# Side-chain changes in an antibody Fv directed at a RelE/ParE family toxin

The target is a bacterial RelE/ParE family toxin from a type II toxin-antitoxin system.

Target sequence: MPYEIILAPEAVEDLRGLRADVRQKVREAIETFLKYEPTKVSKSRIKRLRGMSRPQYRLRVDEIRVFYDVTDETVEILAIVPKLEAETWLAQEGEPDEGSSPSGNSERSI

Starting Fv, with heavy (H:) and light (L:) chains each numbered sequentially: VH: QVHLVQSGSELKKPGASVKVSCKASGYDFTVFTIKWVRQAPGQGLEWMGWISVLFGDPAYAQGFTGRFVFSLDTSVDTAFLEISSLKTEDTGIYYCATRLLPPREPGSRRRKYKEVWGRGTLVTVSS VL: QSVLTQPPSASGTPGQSVNISCSGSSSISPNWLPYWYQQLPGTAPKLLIYRNDERNSGVPDRFSGSKSDTSASLAISGLRSEDEADYYCATNDSDTLEWLFGGGTKLTVL

Computed backbone of the complex, before any changes:
């Protein structure tokens, strides 16, 4: 069985706001990389976000960033944002780990 | 409010087909992944699989990869379960269900799951 | 393939406590997360407990969940006649990614 993929309502609106060609690439990347191996960290595609309890992961699709959690064998997509907006989104919507040391430099290439 | 409304009871003969519907409301239909669960008379619950509205592709549990077909009609926000070549052992209640991430509440970064079930569709297969 | 096993029945009297057990087969992951469902006669299942010990909205705190590596327990304290129902444990099998239900436990309140 593939992982179940659930989008937050905001992520559905993010996806709809993309140009049609970009939206298709994002859908294909989600299906290709998150359906079976959503936690397989790689240098160029999937990154575990250190110091964060939510979101846990980021998928890169060209200039788009897909933020998601993996819980109970389910992929929860929280946001689909341009790279240029990714740090702002993470600062506003992200949940740091409890008890984590603050790290201004832990988020390198989002 | 999210609701799943299922079609009414069906009485069929062996060898026929049936198509159960599950109409979703309350959010954009793309949010939904529709799960199907079977319950034979006097028996427990059995997971059949799901269909993702976003991708439009079904995933079937082992044992449900044959005569069972999940499909969608996005023009009416409805998921379907079709069972072909009906057998008497297909008699049971067929539920649709979905698990959702509701909108985040003001002042909270956490979301609780919401799980919604249809009331079920009784399918009776009798000679 | 993993299997969840429940006793077929349980009983108690109003005001007492009861535990309903759920045993996973040896292939169950030690990190498994049990879910508990209540099914009143003639109705759809209702989620009570998710992720081992989280109560669903509107579920009284007299319902509680716990687990070990291979077993889970639903505890119901202060039994009431309205608690008479079938109870199912469930989990996602980390090997197959299929949702599994236990066979169910019929609770009678005498």
């Amino acid at each position: 069985m593939p992982y179940e993929i659930i989008l937050a309502p905001e992520a559905v609106e993010d996806l709809r706001g993309l140009r049609a060609d970009v939206r298709q690439k994002v859908r294909e990347a989600i299906e290709t990389f998150l359906k079976y191996e959503p936690t397989k960290v790689s240098k160029s595609r999937i990154k575990r976000l250190r110091g964060m309890s939510r979101p846990q992961y980021r998928l890169r699709v060209d200039e788009i960033r897909v933020f998601y959690d993996v819980t109970d064998e389910t992929v929860e997509i929280l946001a689909i944002v341009p790279k240029l907006e990714a740090e702002t989104w993470l600062a506003q919507e992200g949940e740091p780990d409890e008890g984590s040391s603050p790290s201004g430099n832990s988020e390198r290439s989002i | 409010q999210v609701h799943l409304v299922q079609s009414g009871s069906e009485l069929k003969k062996p060898g026929a087909s049936v198509k159960v519907s599950c109409k979703a409301s309350g959010y954009d239909f793309t949010v939904f992944t529709i799960k199907w669960v079977r319950q034979a008379p006097g028996q427990g619950l059995e997971w059949m699989g799901w269909i993702s509205v976003l991708f439009g592709d079904p995933a079937y549990a082992q044992g449900f990869t044959g005569r069972f077909v999940f499909s969608l009609d996005t023009s009416v926000d409805t998921a379907f379960l079709e069972i072909s070549s009906l057998k008497t052992e297909d008699t049971g209640i067929y539920y649709c269900a979905t698990r959702l991430l509701p909108p985040r509440e003001p002042g909270s970064r956490r979301r609780k799951y919401k799980e919604v079930w249809g009331r079920g569709t009784l399918v009776t297969v009798s000679s | 393939q993993s299997v969840l096993t429940q006793p077929p029945s349980a009983s108690g009297t109003p005001g007492q406590s009861v535990n309903i057990s759920c045993s996973g087969s040896s292939s169950i992951s030690p990190n498994w997360l049990p879910y508990w469902y209540q099914q009143l006669p003639g109705t759809a299942p209702k989620l009570l407990i998710y992720r081992n010990d989280e109560r669903n909205s509107g579920v009284p705190d007299r319902f509680s969940g716990s687990k070990s590596d291979t077993s889970a327990s639903l505890a119901i304290s202060g039994l009431r006649s309205e608690d008479e129902a079938d109870y199912y444990c469930a989990t996602n099998d980390s090997d197959t990614l299929e949702w599994l239900f236990g066979g169910g436990t019929k609770l009678t309140v005498l």

All structures and binding effects are predictions from modelled interfaces, not measurements.

## 1. Trial of H:Y113L

H:Y113L, in CDR-H3, is computed to be favorable relative to the starting design and becomes the reference. H:Tyr113 lies against the target's strand residue Glu76 and hydrogen-bonds to it, whereas leucine makes no persistent target contact. That hydrogen bond appears dispensable, but the contacts do not explain the gain.

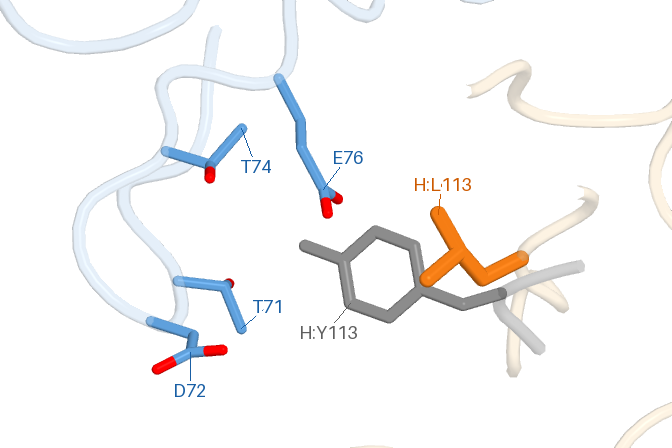
H:Y113L near target Asp72, Thr74 and Glu76, with the old side chain gray, the new one orange and target residues blue. Each close-up shows one of several predicted models, with close polar atoms joined by dashes; the text counts only contacts that most of the models share.

## 2. Trial of H:F55Y+H:L101P

With H:F55Y+H:L101P, the modelled interface deteriorates sharply. In the reference, H:Phe55 of CDR-H2 rests on target Ile5, Ile30 and Glu31, while H:Leu101 of CDR-H3 covers Ile6, Ala8 and Glu76. The variant cannot be placed reliably on the target. A hydroxyl may fit poorly in the first patch, or proline may distort the loop over the second; their effects cannot be separated.

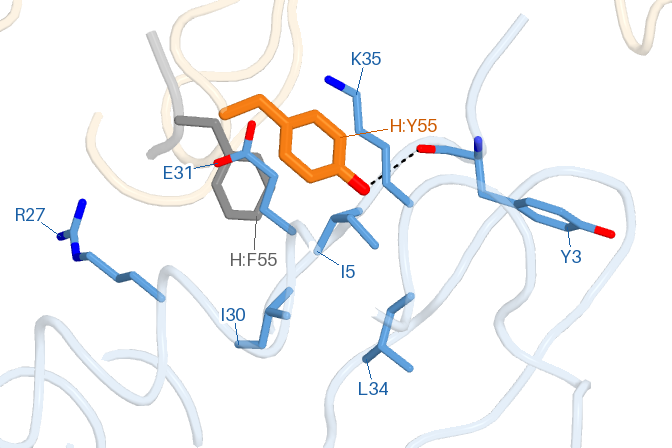
H:F55Y among target Ile5, Arg27, Ile30 and Glu31.

## 3. Trial of L:L97P

L:L97P, in CDR-L3, is expected to give a much weaker binder. Leucine spans target Met1, Tyr3 and Glu73, but proline reaches only Met1, which also loses contact with H:Trp50 and L:Glu98. New interactions elsewhere, including a salt bridge from H:Arg99 to target Glu4, do not compensate. The shorter, rigid residue probably loosens the fit around the target's N-terminus.

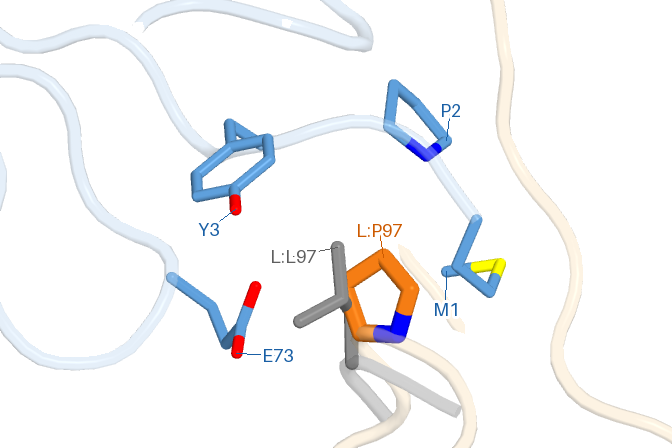
L:L97P beside target Met1, Pro2, Tyr3 and Glu73.

## 4. Trial of H:R99A

H:R99A, in CDR-H3, is computed to be strongly unfavorable. Arginine and alanine both only graze target Glu4 and Ile6 here, so direct contacts do not account for the penalty. Arginine may supply useful positive charge near an acidic surface, or support the loop's conformation.

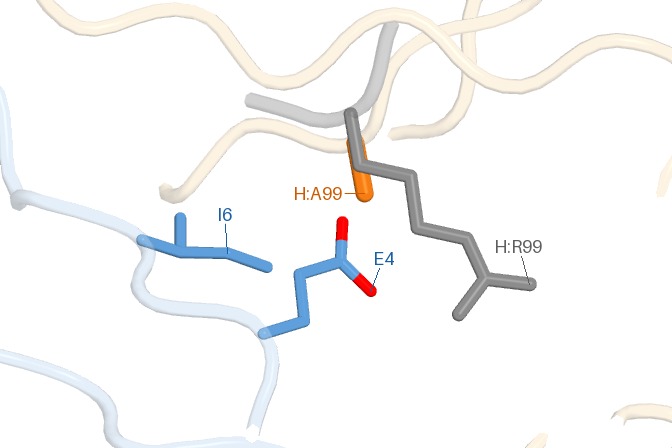
H:R99A near target Glu4 and Ile6.

## 5. Trial of H:K35Y

The modelled interface deteriorates with H:K35Y, in CDR-H1. Lysine forms a salt bridge with Glu4 on the target's first strand; tyrosine lies against the same glutamate and hydrogen-bonds to it. Although L:Arg51 gains a salt bridge to target Asp72, the result suggests that Glu4 is better served by a countercharge than by a bulky neutral donor.

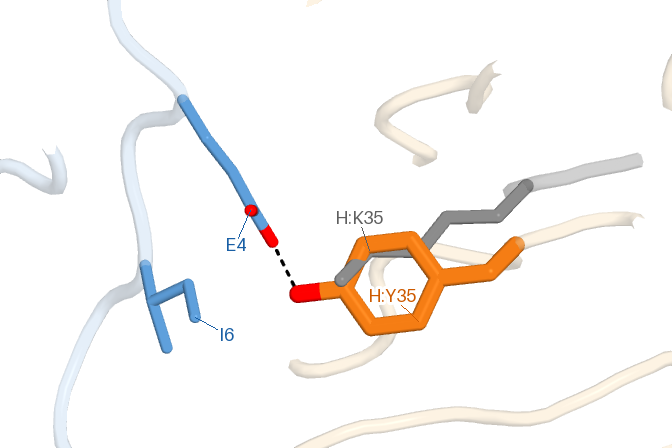
H:K35Y beside target Glu4 and Ile6.

## 6. Trial of H:D57R+H:L101V+L:S94L

A much weaker binder is expected from H:D57R+H:L101V+L:S94L. In the reference, H:Asp57 of CDR-H2 pairs with target Lys35 while lying near the like-charged Glu31, H:Leu101 covers Ile6, Ala8 and Glu76, and L:Ser94 of CDR-L3 brushes Glu73. No dependable binding arrangement emerges for the variant. Arginine could repel target Lys35, and the shorter valine could leave the strand poorly covered, but no single change can be blamed.

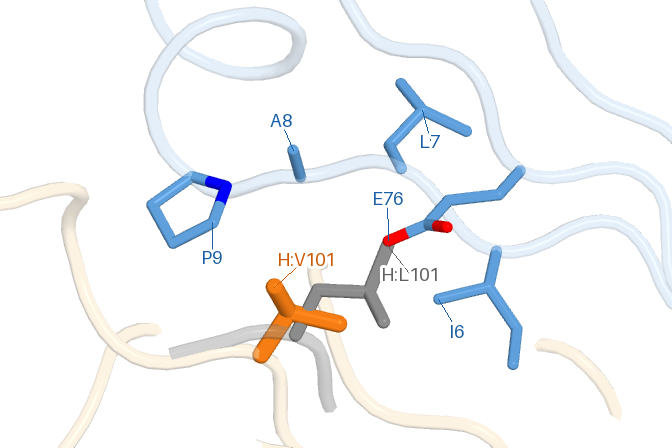
H:L101V near target Ile6, Ala8, Pro9 and Glu76.

## 7. Trial of H:P102L+L:L33K+L:N92V

The modelled interface improves with H:P102L+L:L33K+L:N92V, and all these changes enter the reference. In CDR-L1, L:Lys33 keeps leucine's contact with target Asp72 and adds a salt bridge to it. L:Val92 of CDR-L3 sits against Glu73 as asparagine does, and H:Leu102, like proline, only skims Pro9.

Elsewhere, H:Arg99 gains a salt bridge to target Glu73 and H:Arg104 to Glu95, while L:Tyr35 draws away from Asp72. Better charge pairing with the acidic Asp72–Glu73 loop is a plausible explanation, though the benefit belongs to the combination.

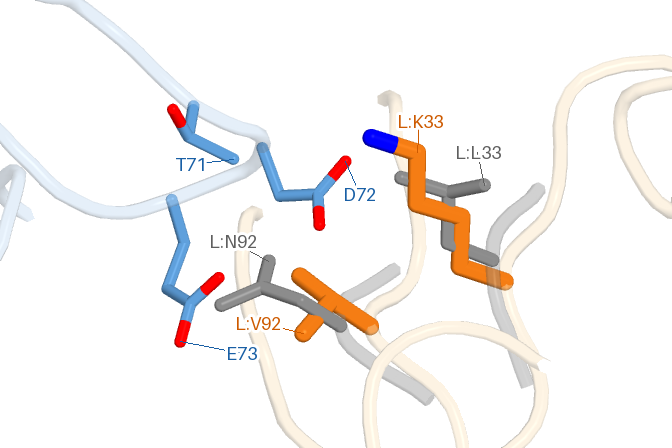
L:L33K+L:N92V beside target Thr71, Asp72 and Glu73.

## 8. Trial of H:R99Y

H:R99Y is computed to be highly unfavorable. In the current reference, arginine forms salt bridges with target Glu4 and Glu73 and rests on Ile6. Tyrosine preserves only the Ile6 contact, and a new pairing of H:Lys35 with Glu73 does not rescue it. With both a small and a large neutral residue faring badly, positive charge seems to be what this position needs.

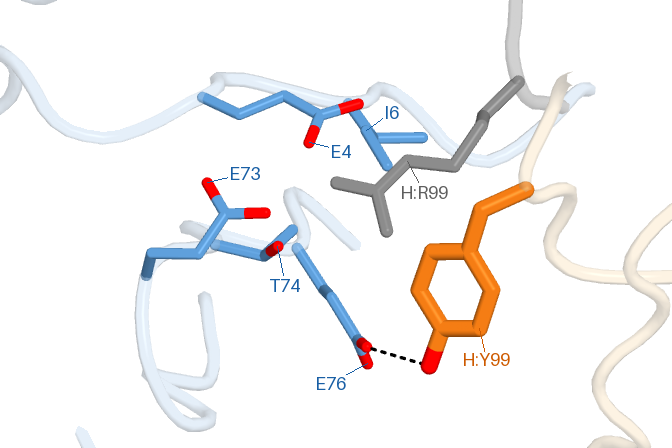
H:R99Y among target Glu4, Ile6, Glu73 and Glu76.

## 9. Trial of H:R109E

H:R109E, in CDR-H3, leaves predicted binding essentially unchanged, and the reference stands. Both residues make a backbone hydrogen bond with target Arg54 and lie against Glu95, although glutamate brings a like charge close to the latter. The tolerance may reflect a flexible, solvent-exposed site and a hydrogen bond that survives the charge reversal.

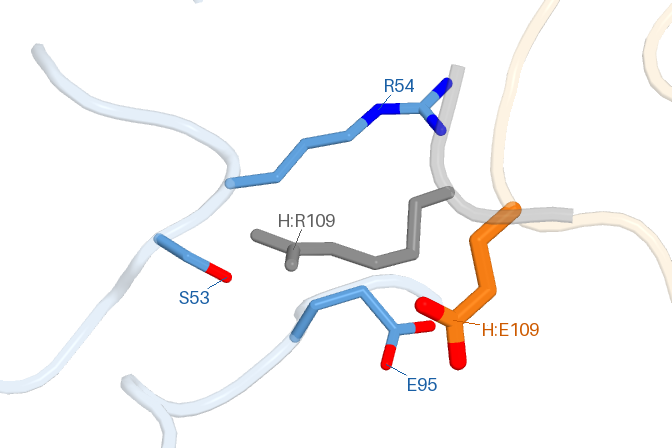
H:R109E near target Ser53, Arg54 and Glu95.

## 10. Trial of H:R111N+L:N31G

H:R111N+L:N31G is computed to be roughly neutral and is not retained. H:Arg111, in CDR-H3, touches target Ala8 and pairs with Glu10, but sits near the positive Arg54. Asparagine instead hydrogen-bonds to Glu10 and Arg54, perhaps shedding attraction and repulsion in similar measure. Neither residue at L:31 in CDR-L1 engages the target consistently. The L:Lys33 salt bridge to Asp72 also disappears, with no evident net cost.

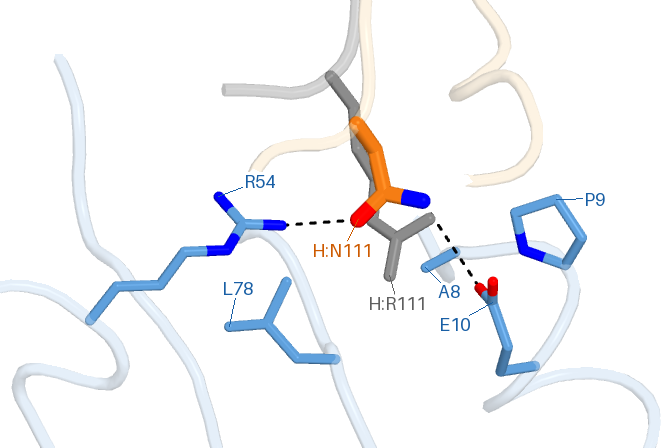
H:R111N near target Ala8, Glu10 and Arg54.

## 11. Trial of H:R110K+L:Y35S+L:E98D

The modelled interface holds about level with H:R110K+L:Y35S+L:E98D, so the reference stays. Lysine in CDR-H3 keeps arginine's charge and its marginal contact with target Arg54, and also brushes Thr71. Serine in CDR-L1 gives up tyrosine's faint contact with Asp72, and the shorter aspartate in CDR-L3 largely withdraws from Met1. Salt bridges from H:Arg99 to Glu73 and from L:Lys33 to Asp72 are lost too, which cautions against treating either as essential.

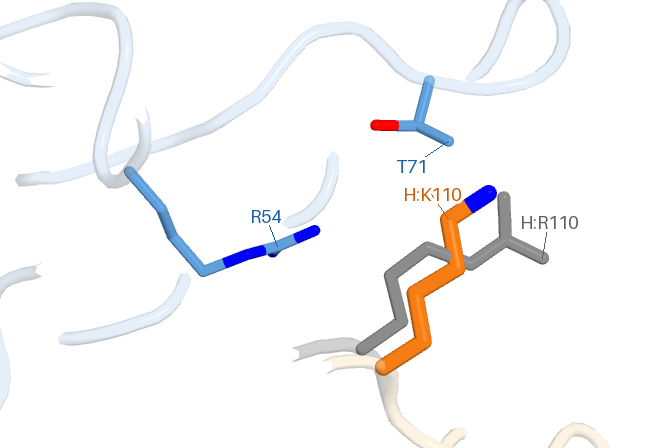
H:R110K near target Arg54 and Thr71.

## 12. Trial of L:V92Y

L:V92Y is expected to yield a weaker binder. Tyrosine contacts target Glu73 as valine does, but its CDR-L3 neighbors suffer: L:Thr96 loses its main-chain hydrogen bond with Met1, and L:Leu97 parts from Tyr3 and Glu73. The large ring probably displaces the loop, outweighing a new hydrogen bond from L:Arg51 to target Thr71.

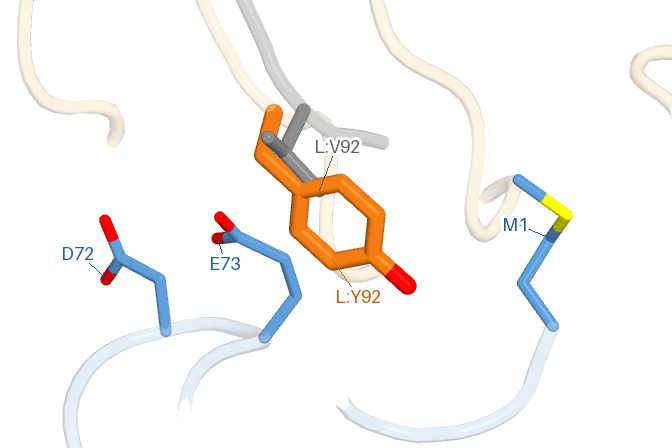
L:V92Y beside target Met1, Asp72 and Glu73.

## 13. Trial of H:F55L+H:R111Y

H:F55L+H:R111Y is computed to be favorable and becomes the reference. H:Phe55 contacts target Ile5, Arg27, Ile30, Glu31 and Lys35, whereas leucine keeps only Glu31; the adjacent H:Leu54 gains a backbone hydrogen bond with Arg27. H:Tyr111 gives up arginine's salt bridge to Glu10, escapes the repulsion from Arg54, and extends its contact from Ala8 to Pro9 and Leu78.

Nearby, H:Arg109 shifts onto target Glu10 and Glu93, and H:Arg104 loses its salt bridges to Glu93 and Glu95. Aromatic coverage of a nonpolar patch may explain the gain, since asparagine at H:111 also removes the repulsion yet brings no evident benefit. Neither change is tested alone, however.

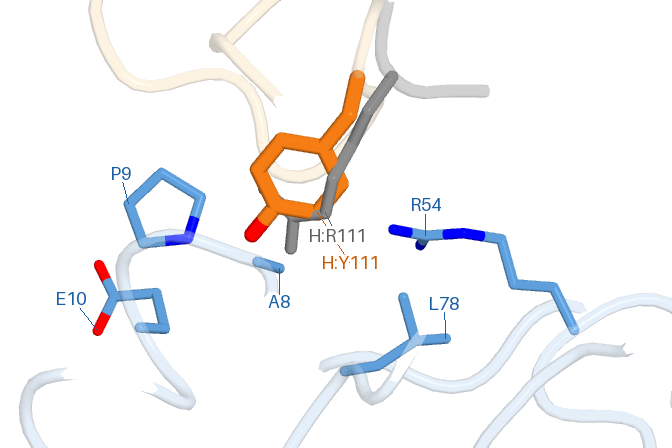
H:R111Y among target Ala8, Pro9, Glu10, Arg54 and Leu78.

## 14. Trial of H:T33H

With H:T33H, in CDR-H1, the modelled interface deteriorates. Threonine and histidine both lie against target Glu4, so the contacts offer no clear explanation. The larger ring may fit less comfortably where H:Lys35 and H:Arg99 converge on the same glutamate.

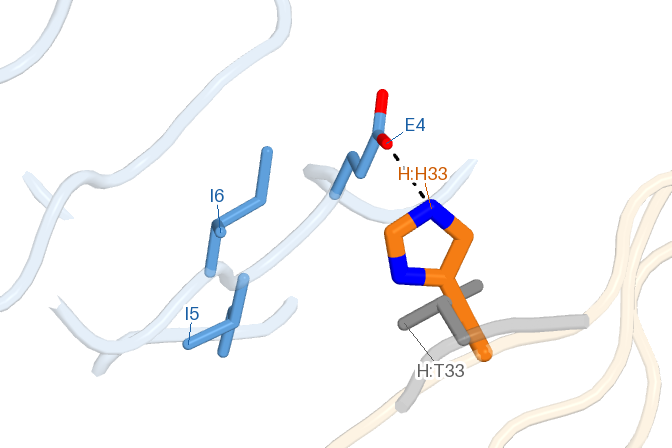
H:T33H beside target Glu4, Ile5 and Ile6.

## 15. Trial of H:V31S

H:V31S, in CDR-H1, is computed to be unfavorable. Valine rests on the target's helical Val12, while serine only grazes Val12 and Leu7. H:Tyr27 also loses Val12, and H:Trp47 and H:Leu54 lose packing against Met1 and Arg27, respectively. A new hydrogen bond from H:Thr33 to the target's Ile5 backbone apparently cannot replace the hydrophobic contact.

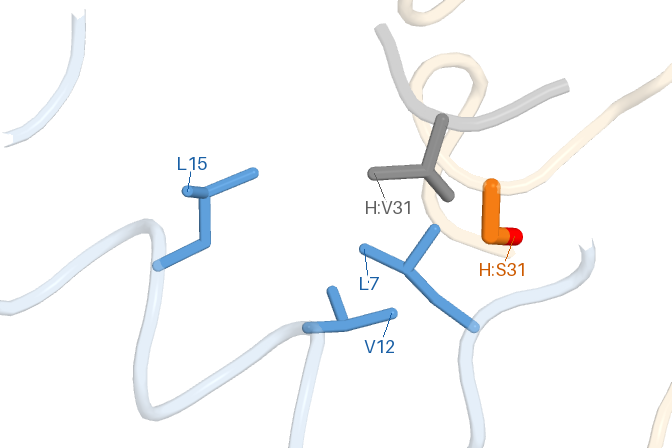
H:V31S near target Leu7, Val12 and Leu15.

## The final design and the target's preferences

The best design is the reference from trial 13, carrying H:F55L+H:P102L+H:R111Y+H:Y113L+L:L33K+L:N92V. It is expected to be a much stronger binder than the starting Fv, and its interface is modelled with confidence.

Final sequence: VH: QVHLVQSGSELKKPGASVKVSCKASGYDFTVFTIKWVRQAPGQGLEWMGWISVLLGDPAYAQGFTGRFVFSLDTSVDTAFLEISSLKTEDTGIYYCATRLLLPREPGSRRYKLKEVWGRGTLVTVSS VL: QSVLTQPPSASGTPGQSVNISCSGSSSISPNWKPYWYQQLPGTAPKLLIYRNDERNSGVPDRFSGSKSDTSASLAISGLRSEDEADYYCATVDSDTLEWLFGGGTKLTVL

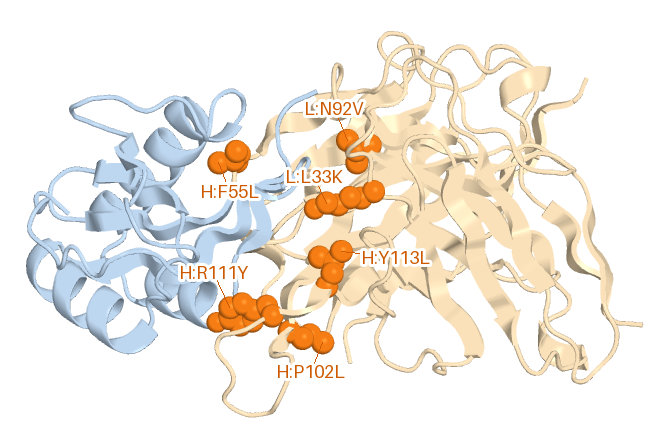
The final complex, with the target pale blue, the binder pale orange and side chains that differ from the start as orange spheres.

The predictions favor positive charge facing the target's acidic strand and loop residues. The clearest cases are H:Arg99 and H:Lys35 at Glu4. L:Lys33 at Asp72 and L:Arg51 at Glu76 follow the same pattern, although their contributions are not isolated. Opposite the target's basic Arg16 and Lys35, the final model retains H:Asp28 and H:Asp57.

They also favor well-fitted nonpolar side chains: L:Leu97 across target Met1, Tyr3 and Glu73, and H:Val31 on Val12. With evidence only from combined changes, they support H:Leu101 over Ile6 and Ala8, and an aromatic H:Tyr111 on Ala8, Pro9 and Leu78. Charge at H:109 appears to matter little, and H:113 need not hydrogen-bond to Glu76.

The changes to avoid, on these predictions, are neutral replacements at H:99 or H:35, proline at L:97, a small polar residue at H:31, and rings at H:33 or L:92, where compact side chains fare better.